Biochemist: The target is a Roadblock/LAMTOR2 domain-containing protein from an Aquificaceae bacterium: MKNYIVSTIDGLPIENTFNIQKENEVAALTAALSGLSKGLREDLDLGEIGTIIISGDKGCYGMRYIDNERILGMMASDVTSENELLADIDNLTFAMQNNEISINSLAKV

The starting antibody Fv, numbered sequentially along each chain, is: VH: EVQLQESGTELVKPGASVKISCKASGYTFTDAQMHWVKQRPEQGLEWIGYINSGRRKIKYNEKFKVKATLTADQSSSTAYMQLNSLTSEDSAVYFCKRTPNGRYTKSYWGQGTTLTVSS VL: DIELTQSPSSLSASLGGKVTITCKASQDVMIFVGWYQHKPGKGPRLLIHYSSILQPGIPSRFRGSGSGRDYSFSISNLEGGDIATYYCLQVLYGVTFGGGTKLEIK

Predicted complex (target, then binder):
Amino acid sequence: MKNYIVSTIDGLPIENTFNIQKENEVAALTAALSGLSKGLREDLDLGEIGTIIISGDKGCYGMRYIDNERILGMMASDVTSENELLADIDNLTFAMQNNEISINSLAKV
Amino acid sequence: EVQLQESGTELVKPGASVKISCKASGYTFTDAQMHWVKQRPEQGLEWIGYINSGRRKIKYNEKFKVKATLTADQSSSTAYMQLNSLTSEDSAVYFCKRTPNGRYTKSYWGQGTTLTVSS
Amino acid sequence: DIELTQSPSSLSASLGGKVTITCKASQDVMIFVGWYQHKPGKGPRLLIHYSSILQPGIPSRFRGSGSGRDYSFSISNLEGGDIATYYCLQVLYGVTFGGGTKLEIK
Repeated sequence: MKNYIVSTIDGLPIENTFNIQKENEVAALTAALSGLSKGLREDLDLGEIGTIIISGDKGCYGMRYIDNERILGMMASDVTSENELLADIDNLTFAMQNNEISINSLAKV
Repeated sequence: EVQLQESGTELVKPGASVKISCKASGYTFTDAQMHWVKQRPEQGLEWIGYINSGRRKIKYNEKFKVKATLTADQSSSTAYMQLNSLTSEDSAVYFCKRTPNGRYTKSYWGQGTTLTVSS
Repeated sequence: DIELTQSPSSLSASLGGKVTITCKASQDVMIFVGWYQHKPGKGPRLLIHYSSILQPGIPSRFRGSGSGRDYSFSISNLEGGDIATYYCLQVLYGVTFGGGTKLEIK
């Protein structure tokens, strides 16, 4: 199973497969970075928001808006290429755009 | 109230093209994906692709990438699907469908457009 | 591309009975499987998404399960209103529908 987190644009986690105790921090940081990225996209006229990748020597973390209210975050181990992470983000974004989850389901966490 | 109104029944000749419309109302057209699905009685349902005009994103089932072209007109809240080089295999009922997302919780389907390609 | 093998293609069962439909994906689809009900003259109705999560308003006699490549769907306490064709679908790698299962009730 792939490691991902889904956060609201307000930084609240709504789905998490990481099994880490820092879920709230990751969701908040994901929302903050994605919001700054949107601002930069608008200021530079870059068009539709793409993906933010943070690459470390032990892995990668990628972020992309699912829709106007939700943000997907995915982590890959150091054996997963950035291209593989981007493909996973594309696929999960598509799958999550086609499901019937509303933002009001946040209480399940 | 969300409504998706498709164009009427089409009877066309082989080799021609047709453009099927799906007019949306009751929601913000640019906030959601519009999907297209093909139904033939004995072959069931096939997904053709989607368009999200607000995010300028289109995705096709590889099987339909040459056959179908998806467009949208934001000012009229209308999605379009053009089918090219029609054959009898293209005779089907075609549905548009708005999928749920973080803002919208339900799927809505158009009434279906029956396309008949007579040889 | 992803193939979704749905079994059986048709079923006949009695009122109050139970039926089970299976759906096998050609590769791992990570629970992104849904189940639709389609009655003639109406658009398909989504019953289950995320393999096992019922849509609002869907009775608990409808049940889904599965992960990876293998998914199943069941209807308990069958009613006349359950006469329909049922489809599985995966939404991780594009959209693929299963071949459908026509349910008849004696």

Structural biologist: The structures and binding effects are all computed rather than measured, and could be mistaken.

Biochemist: What is your best estimate of how H:Q33Y, in CDR-H1, affects binding?

Structural biologist: It weakens binding, by this estimate. H:Q33 hydrogen-bonds to and rests against the target's Q97 (target residues carry no chain prefix). With tyrosine, no reliable pose emerges, perhaps because the bulky ring cannot reproduce the amide's fit.

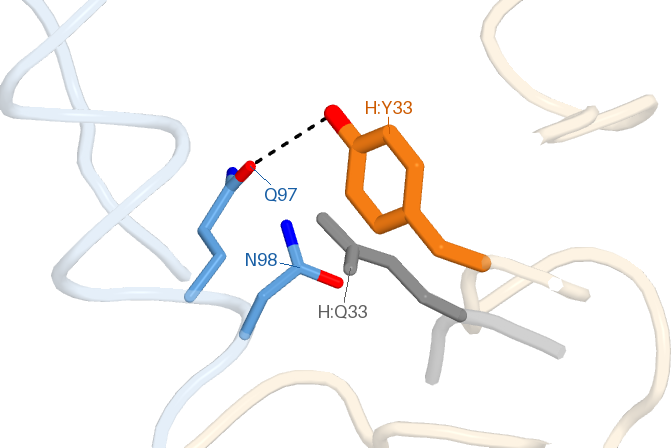
H:Q33Y beside target Q97 and N98, with the old side chain gray, the new one orange and target residues blue. Here and below, any dashes link polar atoms that lie close in one sampled model; some don't hold up in repeat predictions, and the text doesn't count them.

Biochemist: Tell me whether H:R56Y, in CDR-H2, affects binding.

Structural biologist: It seems to: predicted binding weakens. The arginine only grazes E48, and the variant has no dependable placement. Lost charge attraction might contribute, but so faint a contact explains little.

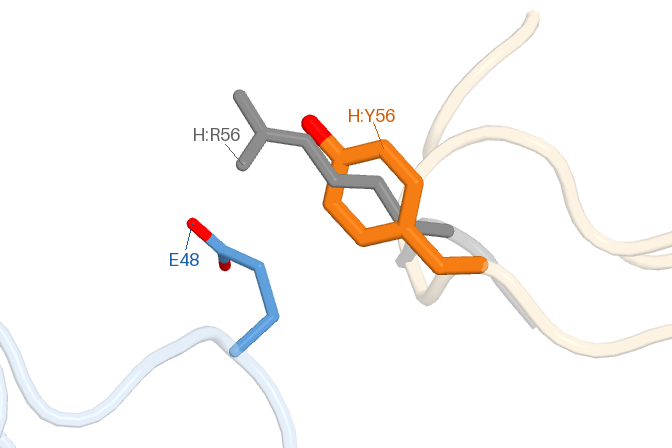
H:R56Y with target E48.

Biochemist: Does H:R103Y, in CDR-H3, bind more tightly than the baseline?

Structural biologist: No, predicted binding is essentially unchanged. Arginine barely reaches E69, and tyrosine finds no lasting partner, so the charge appears dispensable. H:R55 and H:P100 lose their packing against D67 and E100 at no evident cost. The starting design remains the baseline.

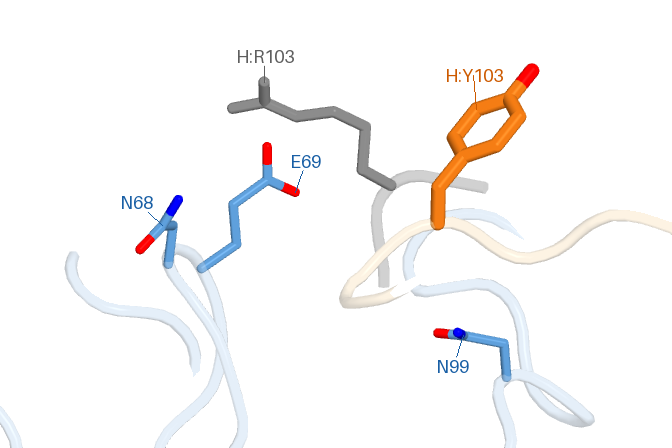
H:R103Y with target N68, E69 and N99.

Biochemist: Does L:V91I, in CDR-L3, hold onto the target as well as before?

Structural biologist: Yes, and even better in the model. Both side chains sit against A95 and N98 on a target helix, and isoleucine's extra carbon probably fills that space more snugly. The gain comes despite lost packing of H:R55 on D67, H:K59 on F94 and L:Y50 on I101. This becomes the baseline.

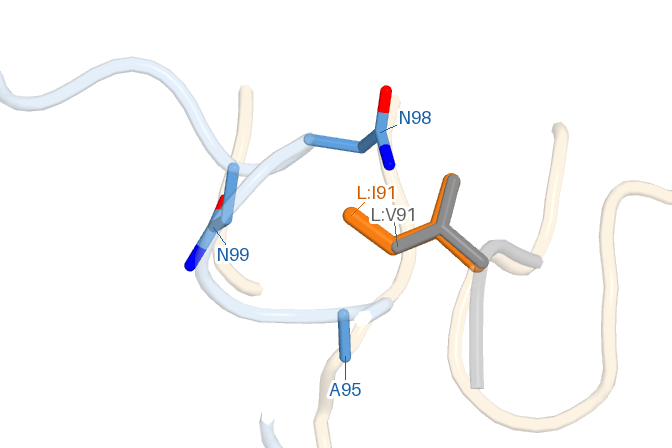
L:V91I with target A95, N98 and N99.

Biochemist: Would you estimate that L:V95M, in the same loop, strengthens, weakens or preserves binding?

Structural biologist: Strengthens, by this estimate. Valine contacts F94, while methionine keeps that contact and extends to N98. A longer, flexible, nonpolar chain plausibly molds better around the aromatic ring. A salt bridge from H:K57 to D90 disappears, but the swap joins the baseline.

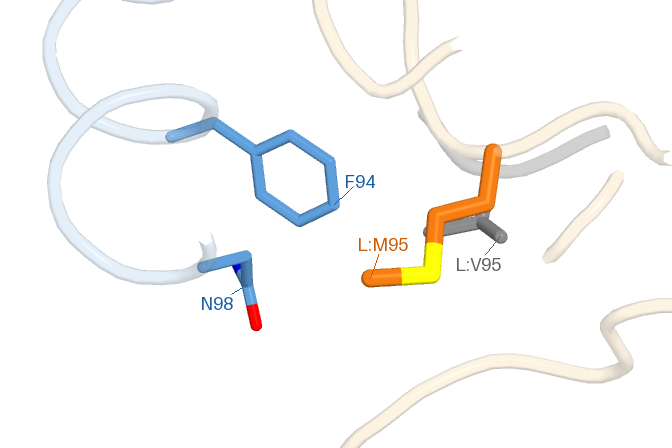
L:V95M with target F94 and N98.

Biochemist: Tell me whether H:N101K, in CDR-H3, makes a difference.

Structural biologist: It doesn't appear to in the prediction. Asparagine brushes D67, but lysine forms no stable contact, even with that acid nearby. L:H49 and L:Y50 also lose hydrogen bonds to N99. The baseline keeps asparagine.

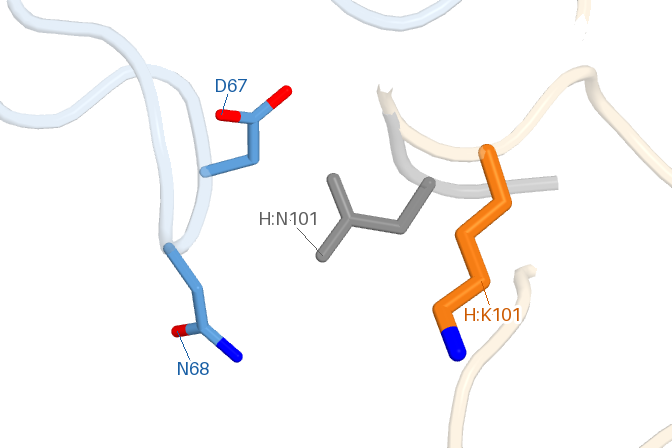
H:N101K with target D67 and N68.

Biochemist: Is binding tighter with L:P56I, in CDR-L2?

Structural biologist: No, computed binding is about the same. Proline lies against I101, whereas isoleucine lies against S102 and I103, and H:R103 gains a backbone hydrogen bond to E69. This looks like an even trade of contacts, and the swap is not kept.

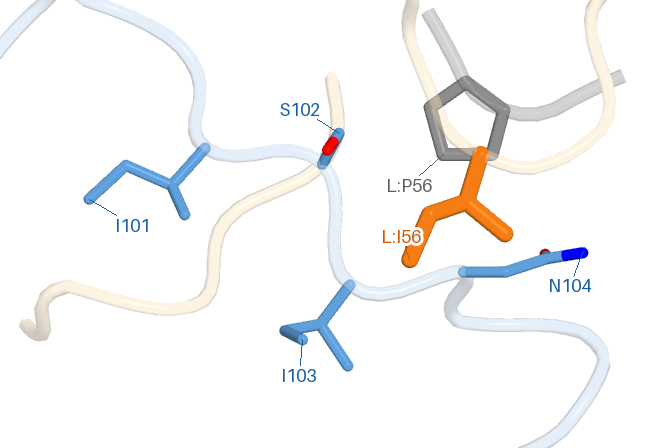
L:P56I with target I101, S102, I103 and N104.

Biochemist: With H:N101Y and H:T105N together in CDR-H3, does the antibody hold on as well?

Structural biologist: Yes, just as well in the model. Tyrosine gives up the faint D67 contact and finds no replacement. At H:105, threonine skims E100 and I101, while asparagine settles against S102. H:K57 also ends up near the like-charged R64. Small effects could be canceling, and neither swap is retained.

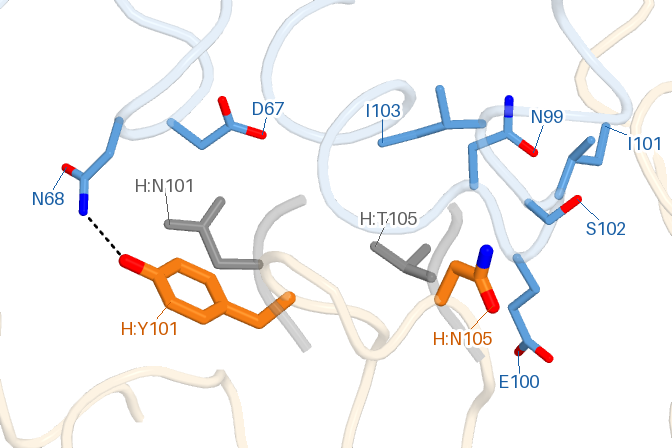
H:N101Y and H:T105N with target D67, N68 and N99 through I103.

Biochemist: What is your estimate for L:F32L, in CDR-L1?

Structural biologist: It weakens binding greatly, by this estimate. The phenylalanine covers the target's L92, A95 and M96, a hydrophobic patch on the helix. With leucine, the complex cannot be placed with confidence. That suggests hydrophobicity alone is insufficient and the broad, flat ring matters.

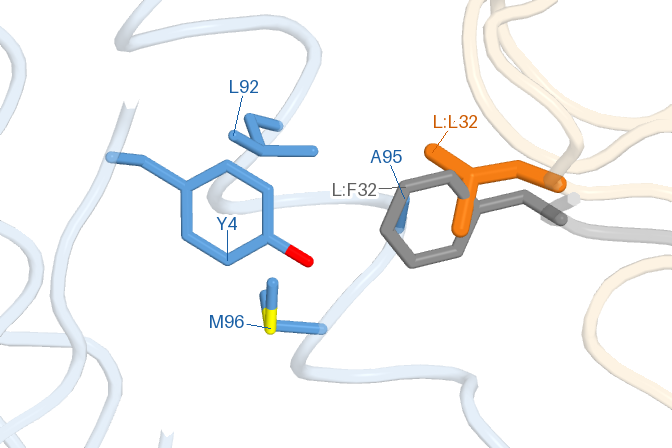
L:F32L with target Y4, L92, A95 and M96.

Biochemist: Tell me whether pairing H:Y104T in CDR-H3 with L:P56D affects binding.

Structural biologist: It doesn't appear to, as modelled. Neither tyrosine nor threonine at H:104 engages the target consistently. Aspartate at L:56 loses proline's contact with I101 and makes none of its own. Both positions seem tolerant, and the baseline stands.

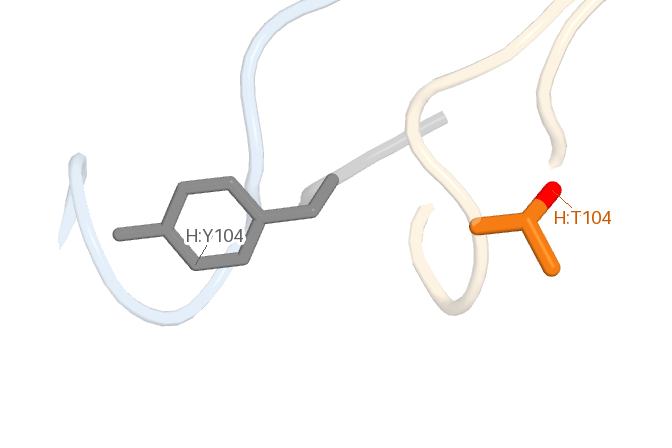
H:Y104T, with the old binder laid onto the new pose and no target residue close enough to draw.

Biochemist: Does L:M95T bind more tightly than the baseline?

Structural biologist: No, predicted binding is far weaker. Methionine nestles against F94 and N98, and threonine leaves no trustworthy pose. The similarly sized valine did support a pose, so I suspect the polar hydroxyl beside F94 compounds the loss of reach. Methionine stays.

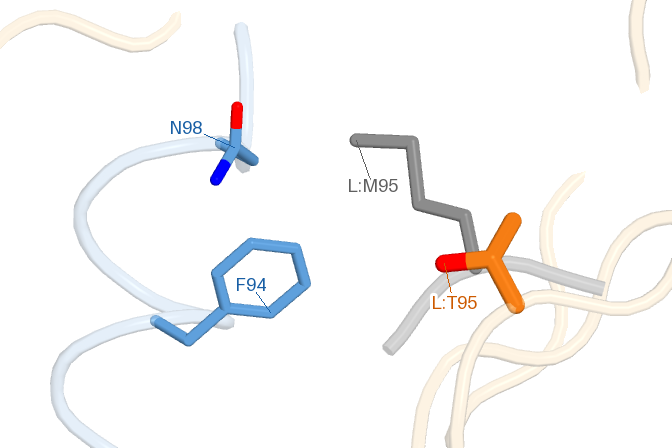
L:M95T laid onto the earlier design's pose, with target F94 and N98.

Biochemist: Does the antibody hold on as well with H:Y104S and H:S107A, both in CDR-H3?

Structural biologist: Yes, equally well by prediction. Serine at H:104 just reaches I101 and S102, where tyrosine had no regular partner. H:S107 hydrogen-bonds to E100 through both backbone and side chain, while alanine simply leans against it. L:H49 loses its bond to N99 too. Those bonds seem expendable in this combination, but the pair is not adopted.

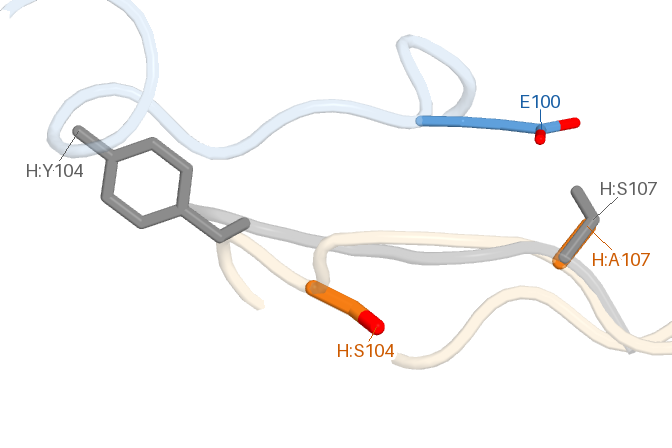
H:Y104S and H:S107A with target E100, the old binder laid onto the new pose.

Biochemist: Would you expect H:R55E, in CDR-H2, to strengthen, weaken or preserve binding?

Structural biologist: Preserve it, by this estimate. In the current baseline, arginine only grazes E48 and N68. Glutamate rests against I49, and the pose shifts, giving H:K57 a salt bridge to D90 but also bringing it near R64. The rearrangement may absorb the charge reversal. The baseline is unchanged.

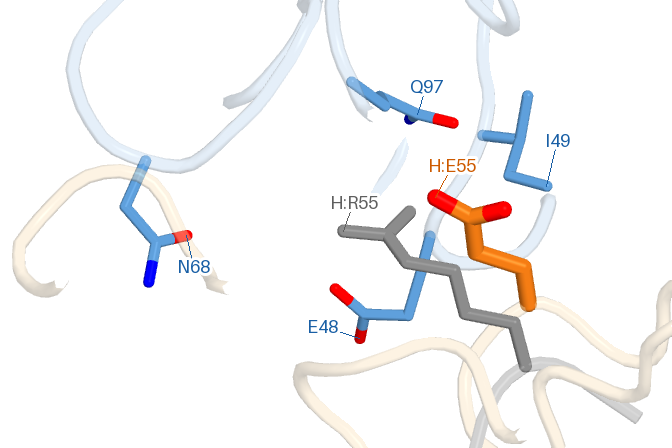
H:R55E with target E48, I49, N68 and Q97.

Biochemist: Tell me whether L:F32M with L:L92S, in CDR-L3, affects binding.

Structural biologist: It seems to: predicted binding weakens sharply, and no convincing pose remains. L:F32 covers the target's L92, A95 and M96, while L:L92 meets the target's N91 and L92. Losing both the ring and the leucine probably strips the cover from that patch. This fits the L:F32L result, though I cannot apportion the effect. Both swaps are dropped.

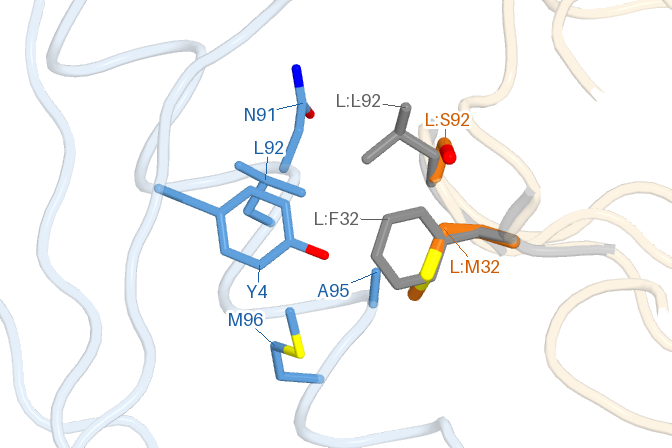
L:F32M and L:L92S laid onto the earlier design's pose, with target Y4, N91, L92, A95 and M96.

Biochemist: Is binding tighter with H:K97E, at the base of CDR-H3, plus L:Y50D in CDR-L2?

Structural biologist: No, computed binding is much weaker, with no credible pose. H:K97 lightly touches E100, and L:Y50 both packs against and hydrogen-bonds to E15 and N99. The swaps remove the ring and would put acids near E100 and E15, so repulsion is plausible. Either could be responsible, and neither is kept.

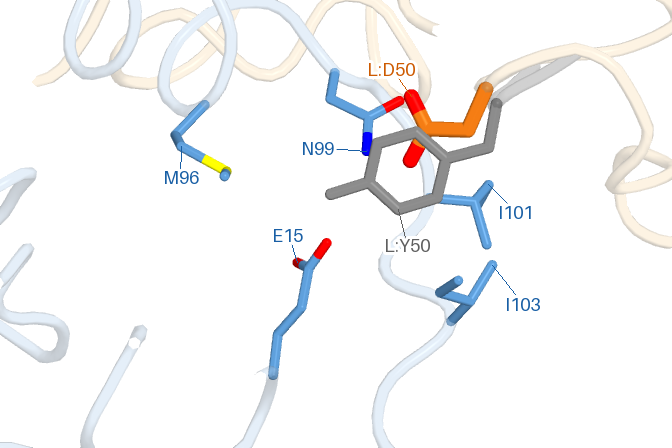
L:Y50D laid onto the earlier design's pose, with target E15, M96, N99, I101 and I103.

Biochemist: With H:N101L and H:R103L together, does the antibody hold on as well as before?

Structural biologist: Yes, and better still in the model. The old residues barely reach D67 and E69. Now H:L101 packs against Q97, while H:L103 lies along R70 and hydrogen-bonds to E69 through its backbone. H:G102 gains a backbone bond to R70 and H:Y104 meets S102, although L:H49 loses its bond to N99.

Leucines may seat the loop against the nonpolar stems of these polar side chains, which the earlier lysine and tyrosines did not do. Neither swap can be credited alone, and both enter the baseline.

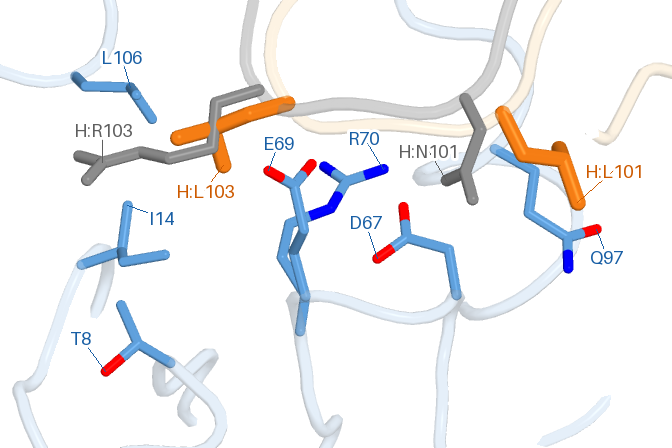
H:N101L and H:R103L with target T8, I14, D67, E69, R70, Q97 and L106.

Biochemist: Which design is best overall?

Structural biologist: The one carrying L:V91I, L:V95M, H:N101L and H:R103L. It is predicted to bind far better than the start, with moderate confidence in its interface. Its sequence is: VH: EVQLQESGTELVKPGASVKISCKASGYTFTDAQMHWVKQRPEQGLEWIGYINSGRRKIKYNEKFKVKATLTADQSSSTAYMQLNSLTSEDSAVYFCKRTPLGLYTKSYWGQGTTLTVSS VL: DIELTQSPSSLSASLGGKVTITCKASQDVMIFVGWYQHKPGKGPRLLIHYSSILQPGIPSRFRGSGSGRDYSFSISNLEGGDIATYYCLQILYGMTFGGGTKLEIK

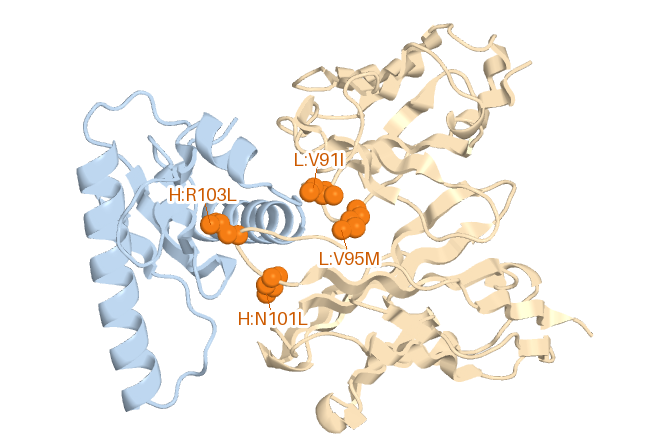
The final complex, with the target pale blue, the binder pale orange and side chains that differ from the start as orange spheres.

Biochemist: What does this target want from a binder?

Structural biologist: The predictions favor close, mostly nonpolar coverage of the helix from N91 to N98. That means an aromatic ring at L:32 over L92, A95 and M96, isoleucine at L:91 against A95 and N98, and methionine at L:95 against F94. H:H35, H:W47 and H:Y50 also surround F94, and L:L92 covers the N91 end, though none of these was changed alone.

Around that core, they favor glutamine at H:33 to hydrogen-bond with Q97, and the leucine pair at H:101 and H:103, with the loop's backbone bonding to D67, E69 and R70. Tyrosine at L:50, which bonds to Y4 and E15 in the final model, and arginine at H:56 look worth keeping. H:55, H:104 and L:56 appear more permissive.

They disfavor replacing the L:32 ring with an aliphatic chain, putting a small polar residue at L:95 or tyrosine at H:33, and introducing acids at H:97 and L:50 together.